# Binder design against a leucine-rich repeat protein from *Collinsella* sp. An271

The target was a leucine-rich repeat domain-containing protein from *Collinsella* sp. An271.

Target sequence: MHPASSITSLDLSGCPALVSLDCSGNLIESLDLSGLPALERLDCWDNLIESLDVSACPSLWQLYCQGNRIADLTALREWLAQDGRLGAVEPQLAGEGEIEI

Starting nanobody, numbered sequentially along the chain: DVQLVESGGGLVQAGGSLRVSCAASGRIRRIAAFGWFRQAPGKEREFVAAIYRLVDTTYYADSVKGRFTISRDSAKNTVYLQMNSLKPEDTAVYYCAATRTYDIDRIPLEGEYNYWGQGTQVTVSS

This is the structural model for those sequences.
């Protein structure tokens, strides 16, 4: 029996001063960033996210969201292409990745 | 919560080849990259090669470029180091290591590796 240590959701509403978030390697299906205007660095790779909207995070410069299930990468690719941005938004994986329960 | 176990070390003649393996278990989804390090007798441990999970990014130390290839088999959670054209200078204990830090623009620093195997001995005779 594996321990049930992976997170399926995060409530970030109490963290408006958060600058850096690393929630990678979990089972998160959605991530609401609307309460994080100060966020600079986001690592959410290897989750189950189906869409990710970073428009609420004007200070963001580092984004690693590869290994999720994001189907429409248009906005994220445009975001990454801007000067001073670091990260990866590809590849995206089917939900059959290496998930342990 | 991640365990790394190396295997495949041994004695080989100069010019020969050897493949070492690193079996990873536990919370693998938290690992950004795997690396191989080596330590020869009387020397400091040095970087050999690294491979990132989820992207096609690898790095090699200058001393092994063109001779060593790092690869992985995600179905088996195993990382390999294929060592060709071996020289006596390659004699060392080879360590597998894993880091949670994702920064694909550079070689992961040794201090960023959170998990280490116990090592496997590779001896290259002249």
């Amino acid at each position: 029996m594996h321990p049930a240590s992976s997170i399926t959701s995060l409530d970030l509403s109490g963290c408006p001063a958060l600058v850096s978030l690393d929630c990678s390697g979990n089972l998160i299906e959605s991530l609401d960033l609307s309460g994080l205007p100060a966020l600079e660095r986001l690592d959410c790779w290897d989750n189950l996210i189906e869409s990710l909207d970073v428009s609420a995070c004007p200070s963001l410069w580092q984004l690693y969201c590869q290994g999720n299930r994001i189907a429409d990468l248009t906005a994220l690719r445009e975001w990454l292409a801007q000067d001073g941005r670091l990260g990866a938004v590809e590849p995206q994986l089917a939900g059959e990745g290496e998930i342990e329960i | 919560d991640v365990q790394l176990v190396e295997s495949g070390g041994g004695l080989v003649q100069a010019g020969g080849s050897l493949r070492v393996s690193c079996a990873a278990s536990g919370r693998i989804r938290r690992i950004a990259a795997f690396g191989w390090f080596r330590q020869a007798p009387g020397k400091e441990r040095e970087f050999v090669a690294a491979i990132y999970r989820l992207v096609d990014t690898t790095y090699y130390a200058d001393s092994v470029k063109g001779r060593f290839t790092i690869s992985r088999d995600s179905a088996k959670n195993t990382v390999y180091l294929q060592m060709n054209s071996l020289k006596p200078e390659d004699t060392a204990v080879y360590y597998c290591a894993a880091t949670r830090t994702y920064d694909i623009d550079r070689i992961p620093l040794e201090g960023e590796y959170n998990y280490w195997g116990q090592g496997t001995q590779v001896t290259v005779s002249s």

Every structure and outcome below was computed rather than measured: binding effects were inferred from predicted models of the complex and how well their interfaces rated.

## 1. Isoleucine in place of Leu54

The first design carried one mutation, isoleucine in place of Leu54 in CDR2. In the starting binder, Leu54 lay against the target's Trp45, Asp46, Gln66 and Gly67.

Under the isoleucine variant, interaction with the target was predicted to be favoured, and the design became the incumbent. Ile54 kept all four of the leucine's contacts and added one with the target's Pro91. The two side chains are equally nonpolar and differ only in shape, so the likely reason is that the branched form fitted this patch somewhat better.

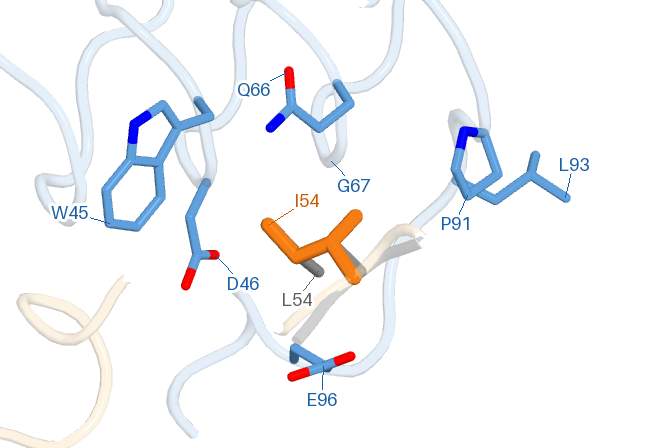
Close-up of isoleucine (orange) in place of Leu54 (gray), with target residues including Trp45, Asp46, Gln66, Gly67 and Pro91 in blue. Throughout, dashed lines are the polar contacts of just the one model drawn; a bond that most other predictions lack is treated as absent in the text.

## 2. Lysine in place of Ile104

The next mutation was in CDR3: lysine in place of Ile104. In the incumbent, Ile104 packed against the target's Tyr64 and hydrogen-bonded to it through its own backbone.

Predicted binding verdict, lysine in the binder: much worsened. The incumbent was unchanged. The model gave no dependable placement for this variant, so there were no new contacts to compare. A charged side chain replacing an oily one may have been poorly tolerated in this particular sequence, but the contacts could not confirm it.

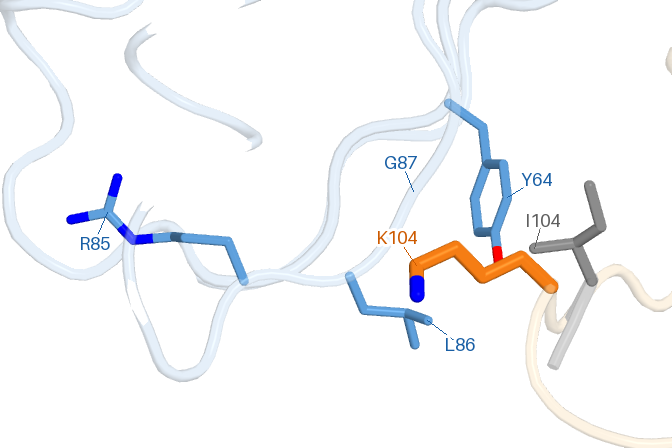
Close-up of lysine in place of Ile104, laid onto the earlier design's pose, with target residues Tyr64, Arg85, Leu86 and Gly87.

## 3. Glycine in place of Arg30, methionine in place of Tyr102

This design combined two mutations: glycine in place of Arg30 in CDR1, and methionine in place of Tyr102 in CDR3. Arg30 had made only marginal contact with the target's Trp45. Tyr102 had packed against Trp45, Tyr64 and Gln66, with a hydrogen bond to Gln66.

With glycine and methionine, the binder was predicted to hold the target more firmly, and it became the incumbent. The backbone of Gly30 now hydrogen-bonded to the target's Asp46. Met102 still packed against Trp45 and Tyr64 but lost Gln66. Elsewhere, the binder's Arg27 gained a hydrogen bond to the backbone of Gly25, Arg29 gained packing on Asn26 and Leu27, and Ile54 lost its contact with Trp45. The additional CDR1 contacts plausibly outweighed those lost, though the two mutations were not tested apart.

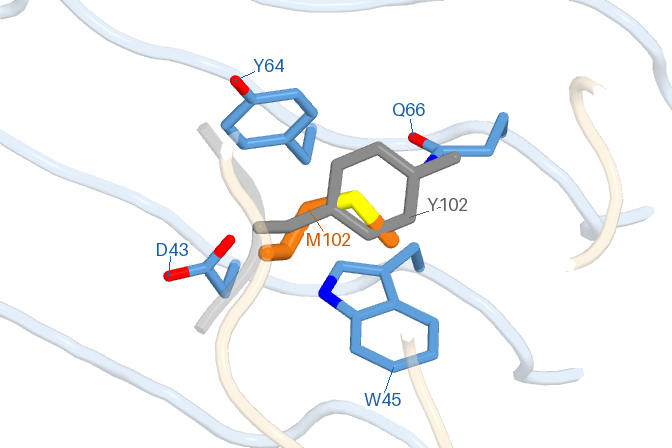
Close-up of methionine in place of Tyr102, with target residues Asp43, Trp45, Tyr64 and Gln66.

## 4. Isoleucine in place of Thr57

The mutation here was isoleucine in place of Thr57, a CDR2 residue with no lasting contact with the target in the incumbent.

The isoleucine variant of this binder was predicted to be no different from the incumbent in binding, and it was not carried forward. Ile57 did not reach the target either. The position appeared to lie outside the interface, which would explain why exchanging a polar side chain for a nonpolar one mattered so little.

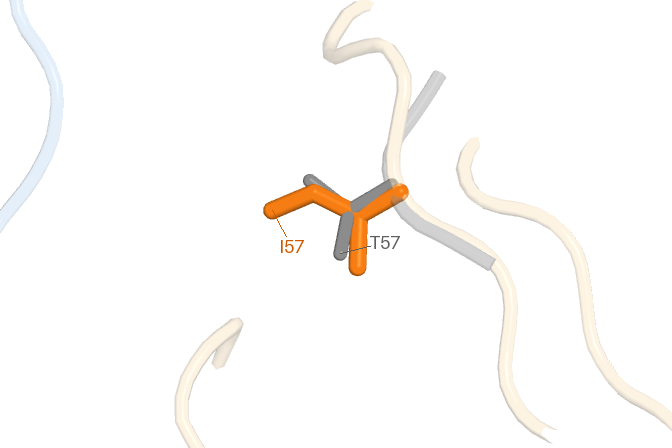
Close-up of isoleucine in place of Thr57, with no target residue near enough to be drawn.

## 5. Histidine in place of Ile54, methionine in place of Asp103

Two mutations were made together: histidine in place of Ile54 in CDR2, and methionine in place of Asp103 in CDR3. Ile54 packed against the target's Asp46, Gln66, Gly67 and Pro91, while Asp103 came only marginally close to Tyr64.

Under the histidine and methionine variant, interaction with the target was predicted to be disfavoured, and the incumbent stayed. His54 gained a hydrogen bond to Asp46 and still packed against Gln66, Gly67 and Pro91. Met103 made only slight contact with Gln62, Tyr64 and Leu86. One possibility is that a more polar ring suited the patch around residue 54 less well than isoleucine, but the paired change leaves the cause open.

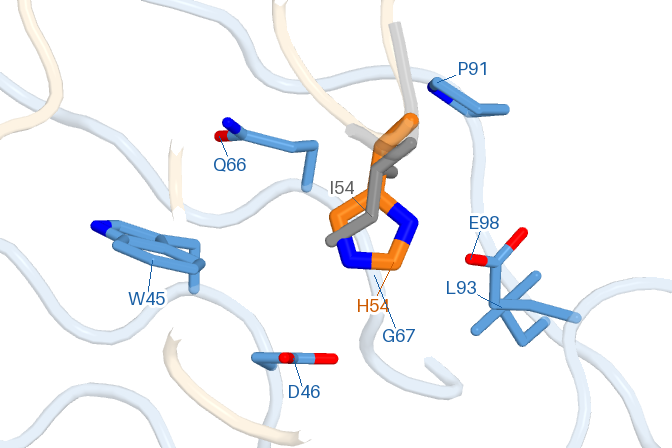
Close-up of histidine in place of Ile54, with target residues including Asp46, Gln66, Gly67 and Pro91.

## 6. Aspartate in place of Arg53

This design placed aspartate in place of Arg53 in CDR2. In the incumbent, Arg53 formed salt bridges with two acidic target residues, Asp46 and Glu98.

Predicted binding verdict, aspartate in the binder: much worsened. The incumbent was retained. The model found no reliable pose. The mutation swapped a positive charge for a negative one opposite two negative residues, so lost attraction and new repulsion are the likely reason.

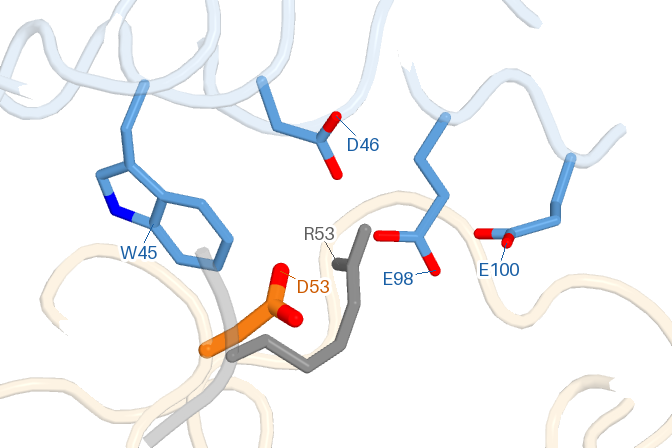
Close-up of aspartate in place of Arg53, laid onto the earlier design's pose, with target residues Trp45, Asp46, Glu98 and Glu100.

## 7. Alanine in place of Arg53, histidine in place of Ile54, glycine in place of Val55

Three neighbouring CDR2 residues were mutated at once: alanine in place of Arg53, histidine in place of Ile54 and glycine in place of Val55. Arg53 held its salt bridges to the target's Asp46 and Glu98, Ile54 packed against Asp46, Gln66, Gly67 and Pro91, and Val55 packed against Gln66.

With these three mutations, the binder was predicted to hold the target far less firmly, so the incumbent remained. No trustworthy pose emerged. Alanine cannot form a salt bridge, and glycine has no side chain to pack, so the loss of both kinds of contact may have contributed; their shares cannot be separated.

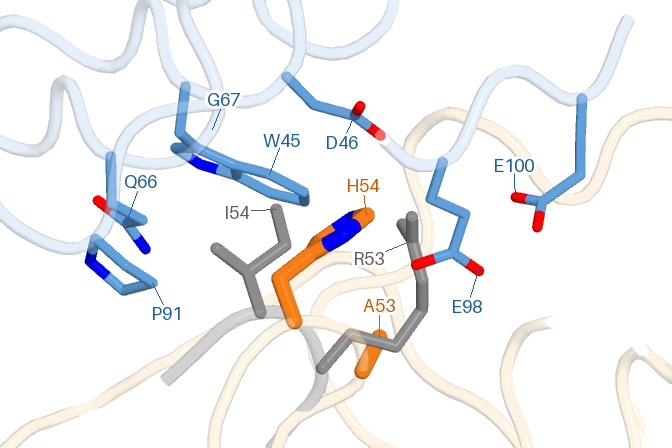
Close-up of alanine in place of Arg53 and histidine in place of Ile54, laid onto the earlier design's pose, with target residues including Asp46, Gln66, Pro91 and Glu98.

## 8. Arginine in place of Gly26, threonine in place of Arg29, tyrosine in place of Gly30

Three CDR1 mutations came together: arginine in place of Gly26, threonine in place of Arg29 and tyrosine in place of Gly30. Gly26 scarcely met the target's Ile101. Arg29 formed a salt bridge with Asp46, hydrogen-bonded to the backbone of Asn26 and Asp46, and packed against Gly25, Asn26, Leu27 and Asp46. Gly30 offered its backbone hydrogen bond to Asp46.

The triple variant of this binder was predicted to be a far weaker binder than the incumbent, which stayed in place. Its pose could not be assigned with confidence. Threonine is uncharged and cannot replace the salt bridge to Asp46, a likely factor, although the other two mutations may have added to the loss.

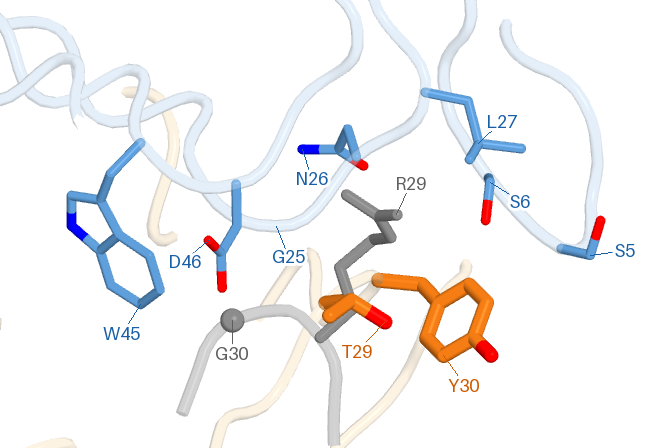
Close-up of threonine in place of Arg29 and tyrosine in place of Gly30, with target residues including Gly25, Asn26, Leu27 and Asp46.

## 9. Tyrosine in place of Arg27, asparagine in place of Arg100, valine in place of Ile104

This design mutated CDR1 and CDR3 together: tyrosine in place of Arg27, asparagine in place of Arg100 and valine in place of Ile104. Arg27 hydrogen-bonded to the backbone of the target's Gly25. Arg100 packed against His2 and hydrogen-bonded to it. Ile104 packed against Tyr64 and bonded to it through its backbone.

Under the triple variant, interaction with the target was predicted to be strongly disfavoured, and the incumbent stood. Tyr27 preserved the hydrogen bond to Gly25. Asn100, however, lost His2 and only grazed Trp45, while Val104 was left with slight contact to Tyr64 and no backbone hydrogen bond. The shorter CDR3 side chains may have reached the target less well, but the mutations were not separated.

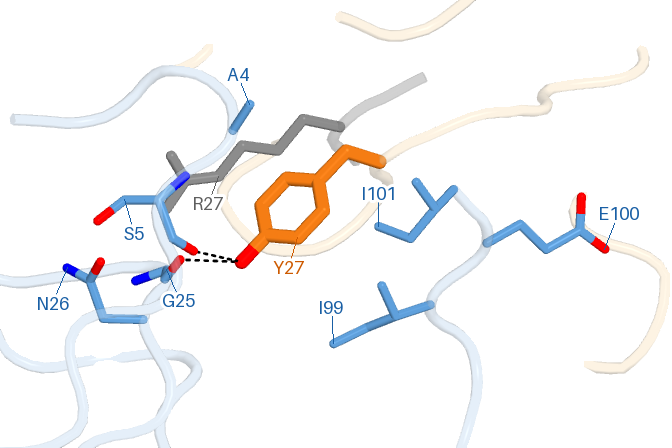
Close-up of tyrosine in place of Arg27, with target residues including Gly25, Asn26, Ile99 and Glu100.

## 10. Leucine in place of Arg29, leucine in place of Gly30, glutamate in place of Arg53

The mutations here were leucine in place of Arg29, leucine in place of Gly30 and glutamate in place of Arg53. Arg29 and Arg53 both formed salt bridges with the target's Asp46, Arg53 also reached Glu98, and Gly30 hydrogen-bonded to Asp46 through its backbone.

Predicted binding verdict, two leucines and a glutamate in the binder: much worsened. The incumbent was kept. No dependable pose was obtained. The design removed two positive charges facing acidic residues and added a negative one, which probably turned attraction into repulsion, though leucine at position 30 may also have played a part.

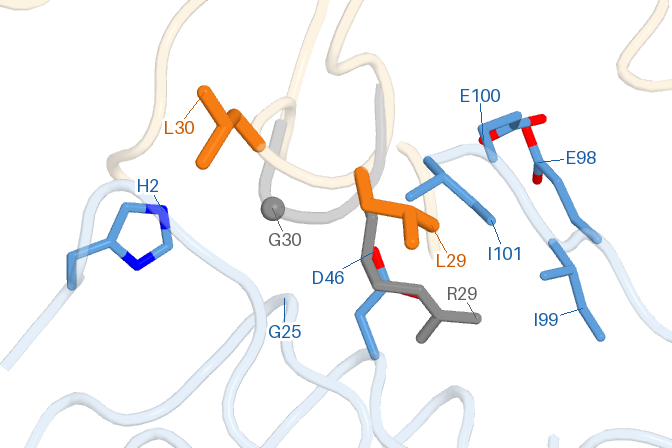
Close-up of leucine in place of both Arg29 and Gly30, laid onto the earlier design's pose, with target residues including Gly25, Asp46, Glu98 and Glu100.

## 11. Proline in place of Arg29

Proline in place of Arg29 was the only mutation. Arg29 still combined its salt bridge to the target's Asp46 with hydrogen bonds to the backbone of Asn26 and Asp46, and packed along Gly25 to Leu27.

With proline, the binder was predicted to hold the target far less firmly, and the incumbent was unchanged. The modelled placement was unreliable. Proline's side chain carries no charge and cannot hydrogen-bond, so it could not have replaced the arginine's polar contacts.

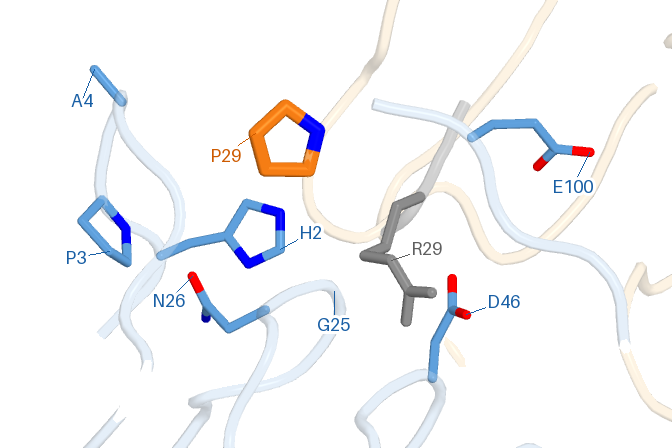
Close-up of proline in place of Arg29, laid onto the earlier design's pose, with target residues including Gly25, Asn26, Asp46 and Glu100.

## 12. Valine in place of Ile31, isoleucine in place of Thr57, lysine in place of Ile104

This design joined valine in place of Ile31 in CDR1, isoleucine in place of Thr57 in CDR2 and lysine in place of Ile104 in CDR3. Ile31 only brushed the target's Trp45, Thr57 had no steady contact, and Ile104 packed against Tyr64 and hydrogen-bonded to it through its backbone.

The triple variant of this binder was predicted to be a stronger binder than the incumbent, and it took over that role. Lys104 kept both contacts with Tyr64, packed against Ala88 and hydrogen-bonded through its side chain to the backbone of Gly87. Val31 and Ile57 changed little at the interface. Lysine's longer, polar-tipped side chain may account for the gain, yet the same mutation had fared badly in the sequence of design 2, so its benefit appeared to depend on context.

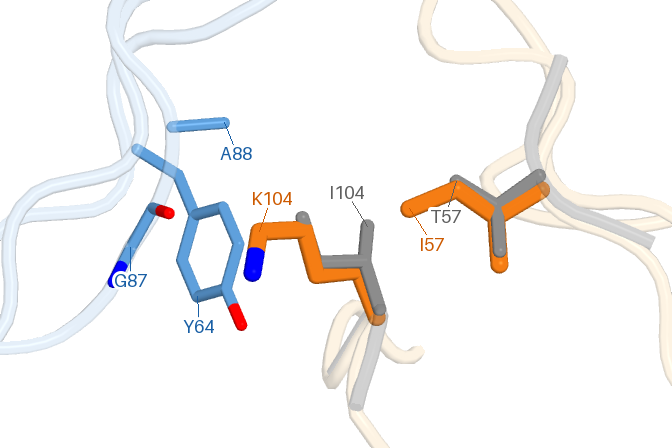
Close-up of lysine in place of Ile104 and isoleucine in place of Thr57, with target residues Tyr64, Gly87 and Ala88.

## 13. Tyrosine in place of Ile28, tyrosine in place of Val31

Two CDR1 residues were mutated to tyrosine: Ile28, which packed against the target's Glu100, and Val31, which lightly touched Trp45.

Under the double tyrosine variant, interaction with the target was predicted to be strongly disfavoured, and the incumbent held. The binder shifted on the target. Tyr28 made only faint contact with Gly25 and Ile99, and Tyr31 with Asn26. The binder's Arg29 lost its packing on Leu27, and Lys104 lost its hydrogen bond to the backbone of Gly87. Two bulky aromatic rings may have been too large for the original pose, but neither was tested alone.

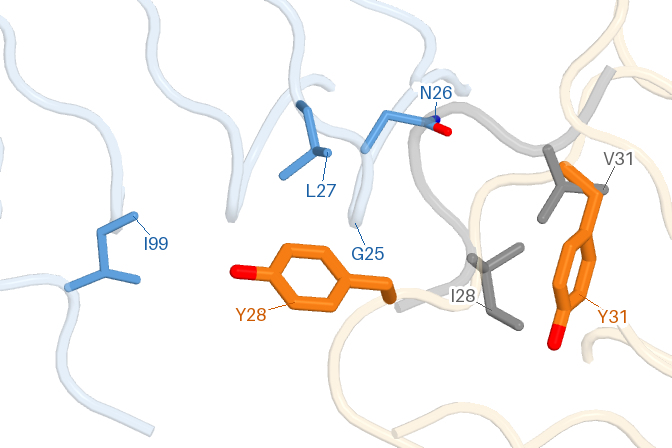
Close-up of tyrosine in place of Ile28 and Val31, with the old binder laid onto the new pose and target residues Gly25, Asn26, Leu27 and Ile99.

## 14. Lysine in place of Arg29, leucine in place of Val31, glutamine in place of Ile54

The mutations were lysine in place of Arg29, leucine in place of Val31 and glutamine in place of Ile54. Arg29 kept its salt bridge to the target's Asp46 and its hydrogen bonds to the backbone of Asn26 and Asp46. Val31 skimmed Trp45, and Ile54 packed against Asp46, Gln66, Gly67 and Pro91.

Predicted binding verdict, this trio in the binder: much worsened. The incumbent was retained. The model did not settle on a credible pose. Lysine preserves the positive charge but has fewer hydrogen-bonding groups than arginine, so charge alone may not have sufficed at position 29; the accompanying mutations leave this uncertain.

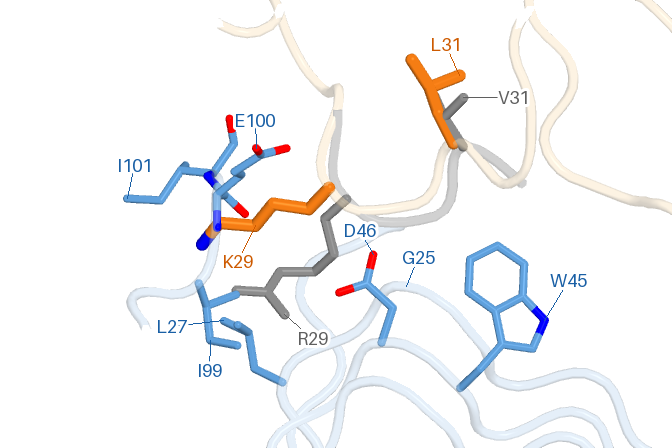
Close-up of lysine in place of Arg29 and leucine in place of Val31, laid onto the earlier design's pose, with target residues including Gly25, Leu27, Trp45 and Asp46.

## 15. Glutamate in place of Arg27, leucine in place of Asp103

This design paired glutamate in place of Arg27 with leucine in place of Asp103. In the incumbent, both residues were peripheral: Arg27 had slight contact with the target's Gly25, and Asp103 with Tyr64.

With glutamate and leucine, the binder was predicted to hold the target far less firmly, so the incumbent stayed. No pose could be trusted. Such slight contacts do not explain so large a loss, and the two mutations were not separated.

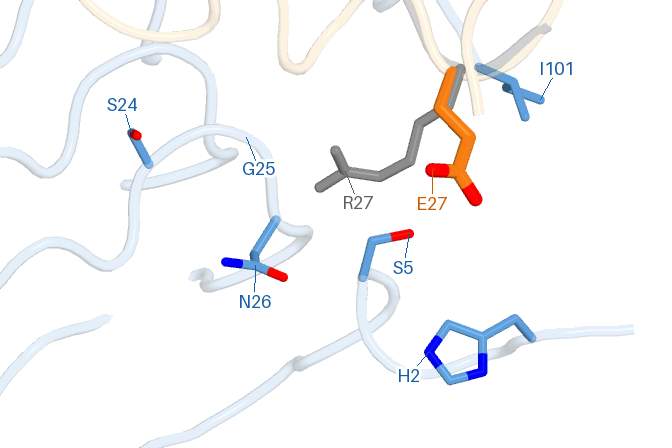
Close-up of glutamate in place of Arg27, laid onto the earlier design's pose, with target residues including His2, Ser24, Gly25 and Asn26.

## 16. Serine in place of Arg29

A single mutation put serine in place of Arg29, whose salt bridge to the target's Asp46, hydrogen bonds to the backbone of Asn26 and Asp46, and packing on Gly25, Asn26 and Leu27 were all intact in the incumbent.

The serine variant of this binder was predicted to be a far weaker binder than the incumbent, which was not replaced. Its pose was not resolved with confidence. Serine is short and uncharged, so it probably could neither span the same distance nor pair with Asp46.

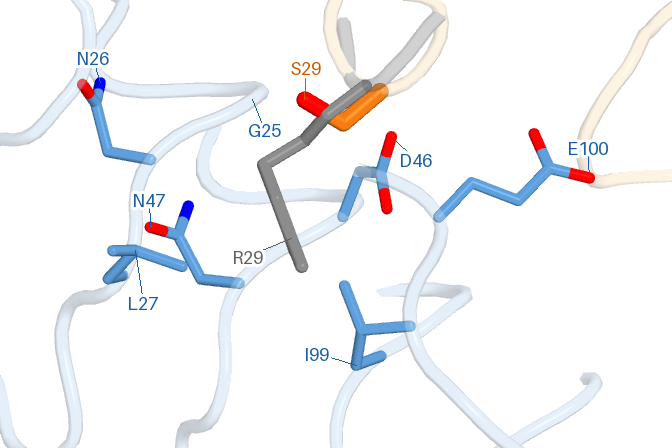
Close-up of serine in place of Arg29, laid onto the earlier design's pose, with target residues including Gly25, Asn26, Leu27 and Asp46.

## Final design

Design 12 was the overall best. It was predicted to bind far better than the starting nanobody, with a confidently modelled interface, and differed from it by Gly30, Val31, Ile54, Ile57, Met102 and Lys104.

Final binder sequence: DVQLVESGGGLVQAGGSLRVSCAASGRIRGVAAFGWFRQAPGKEREFVAAIYRIVDITYYADSVKGRFTISRDSAKNTVYLQMNSLKPEDTAVYYCAATRTMDKDRIPLEGEYNYWGQGTQVTVSS

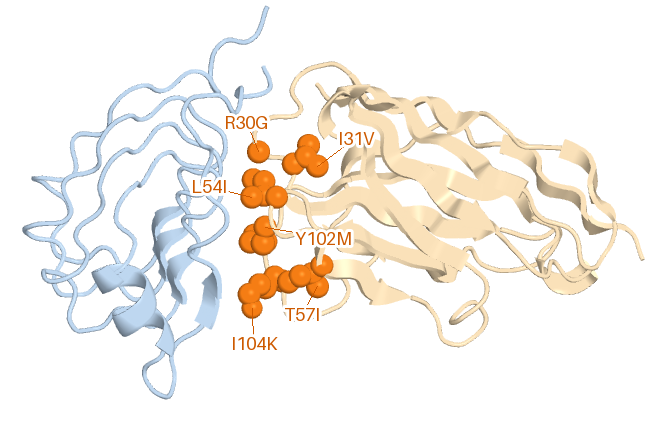
The whole final complex, with the target in pale blue, the binder in pale orange and the side chains that differ from the start as orange spheres.

## What this target wants from a binder

The predictions favoured positive charge facing the target's acidic residues. Arg29 was the clearest requirement: proline and serine each failed alone, and threonine, leucine and lysine failed in combinations. It paired with Asp46 and also bonded to the target's backbone. Arg53, which faced Asp46 and Glu100 in the final model, likewise appeared important. Aspartate failed there alone, and alanine and glutamate failed in company, so acidic or short uncharged side chains are best avoided.

Position 54 favoured a nonpolar, branched side chain against Gln66, Gly67 and Pro91. Isoleucine surpassed leucine in a direct test, whereas designs with histidine or glutamine fared worse alongside other mutations. At position 102, methionine packed well against Trp45 and Tyr64, although its gain came together with glycine at position 30. That glycine contributed a backbone hydrogen bond to Asp46, and larger replacements appeared only in failed combinations that also altered Arg29.

Position 104 needed contact with Tyr64. Lysine additionally reached Ala88 and the backbone of Gly87, but was predicted to help only in the later sequence, so it should be judged in context. Paired tyrosines at positions 28 and 31 are a combination to avoid, while position 57 tolerated isoleucine without apparent effect. Positions 27 and 103 remain unresolved: their changes came only in unsuccessful combinations, and slight contacts there did not guarantee tolerance.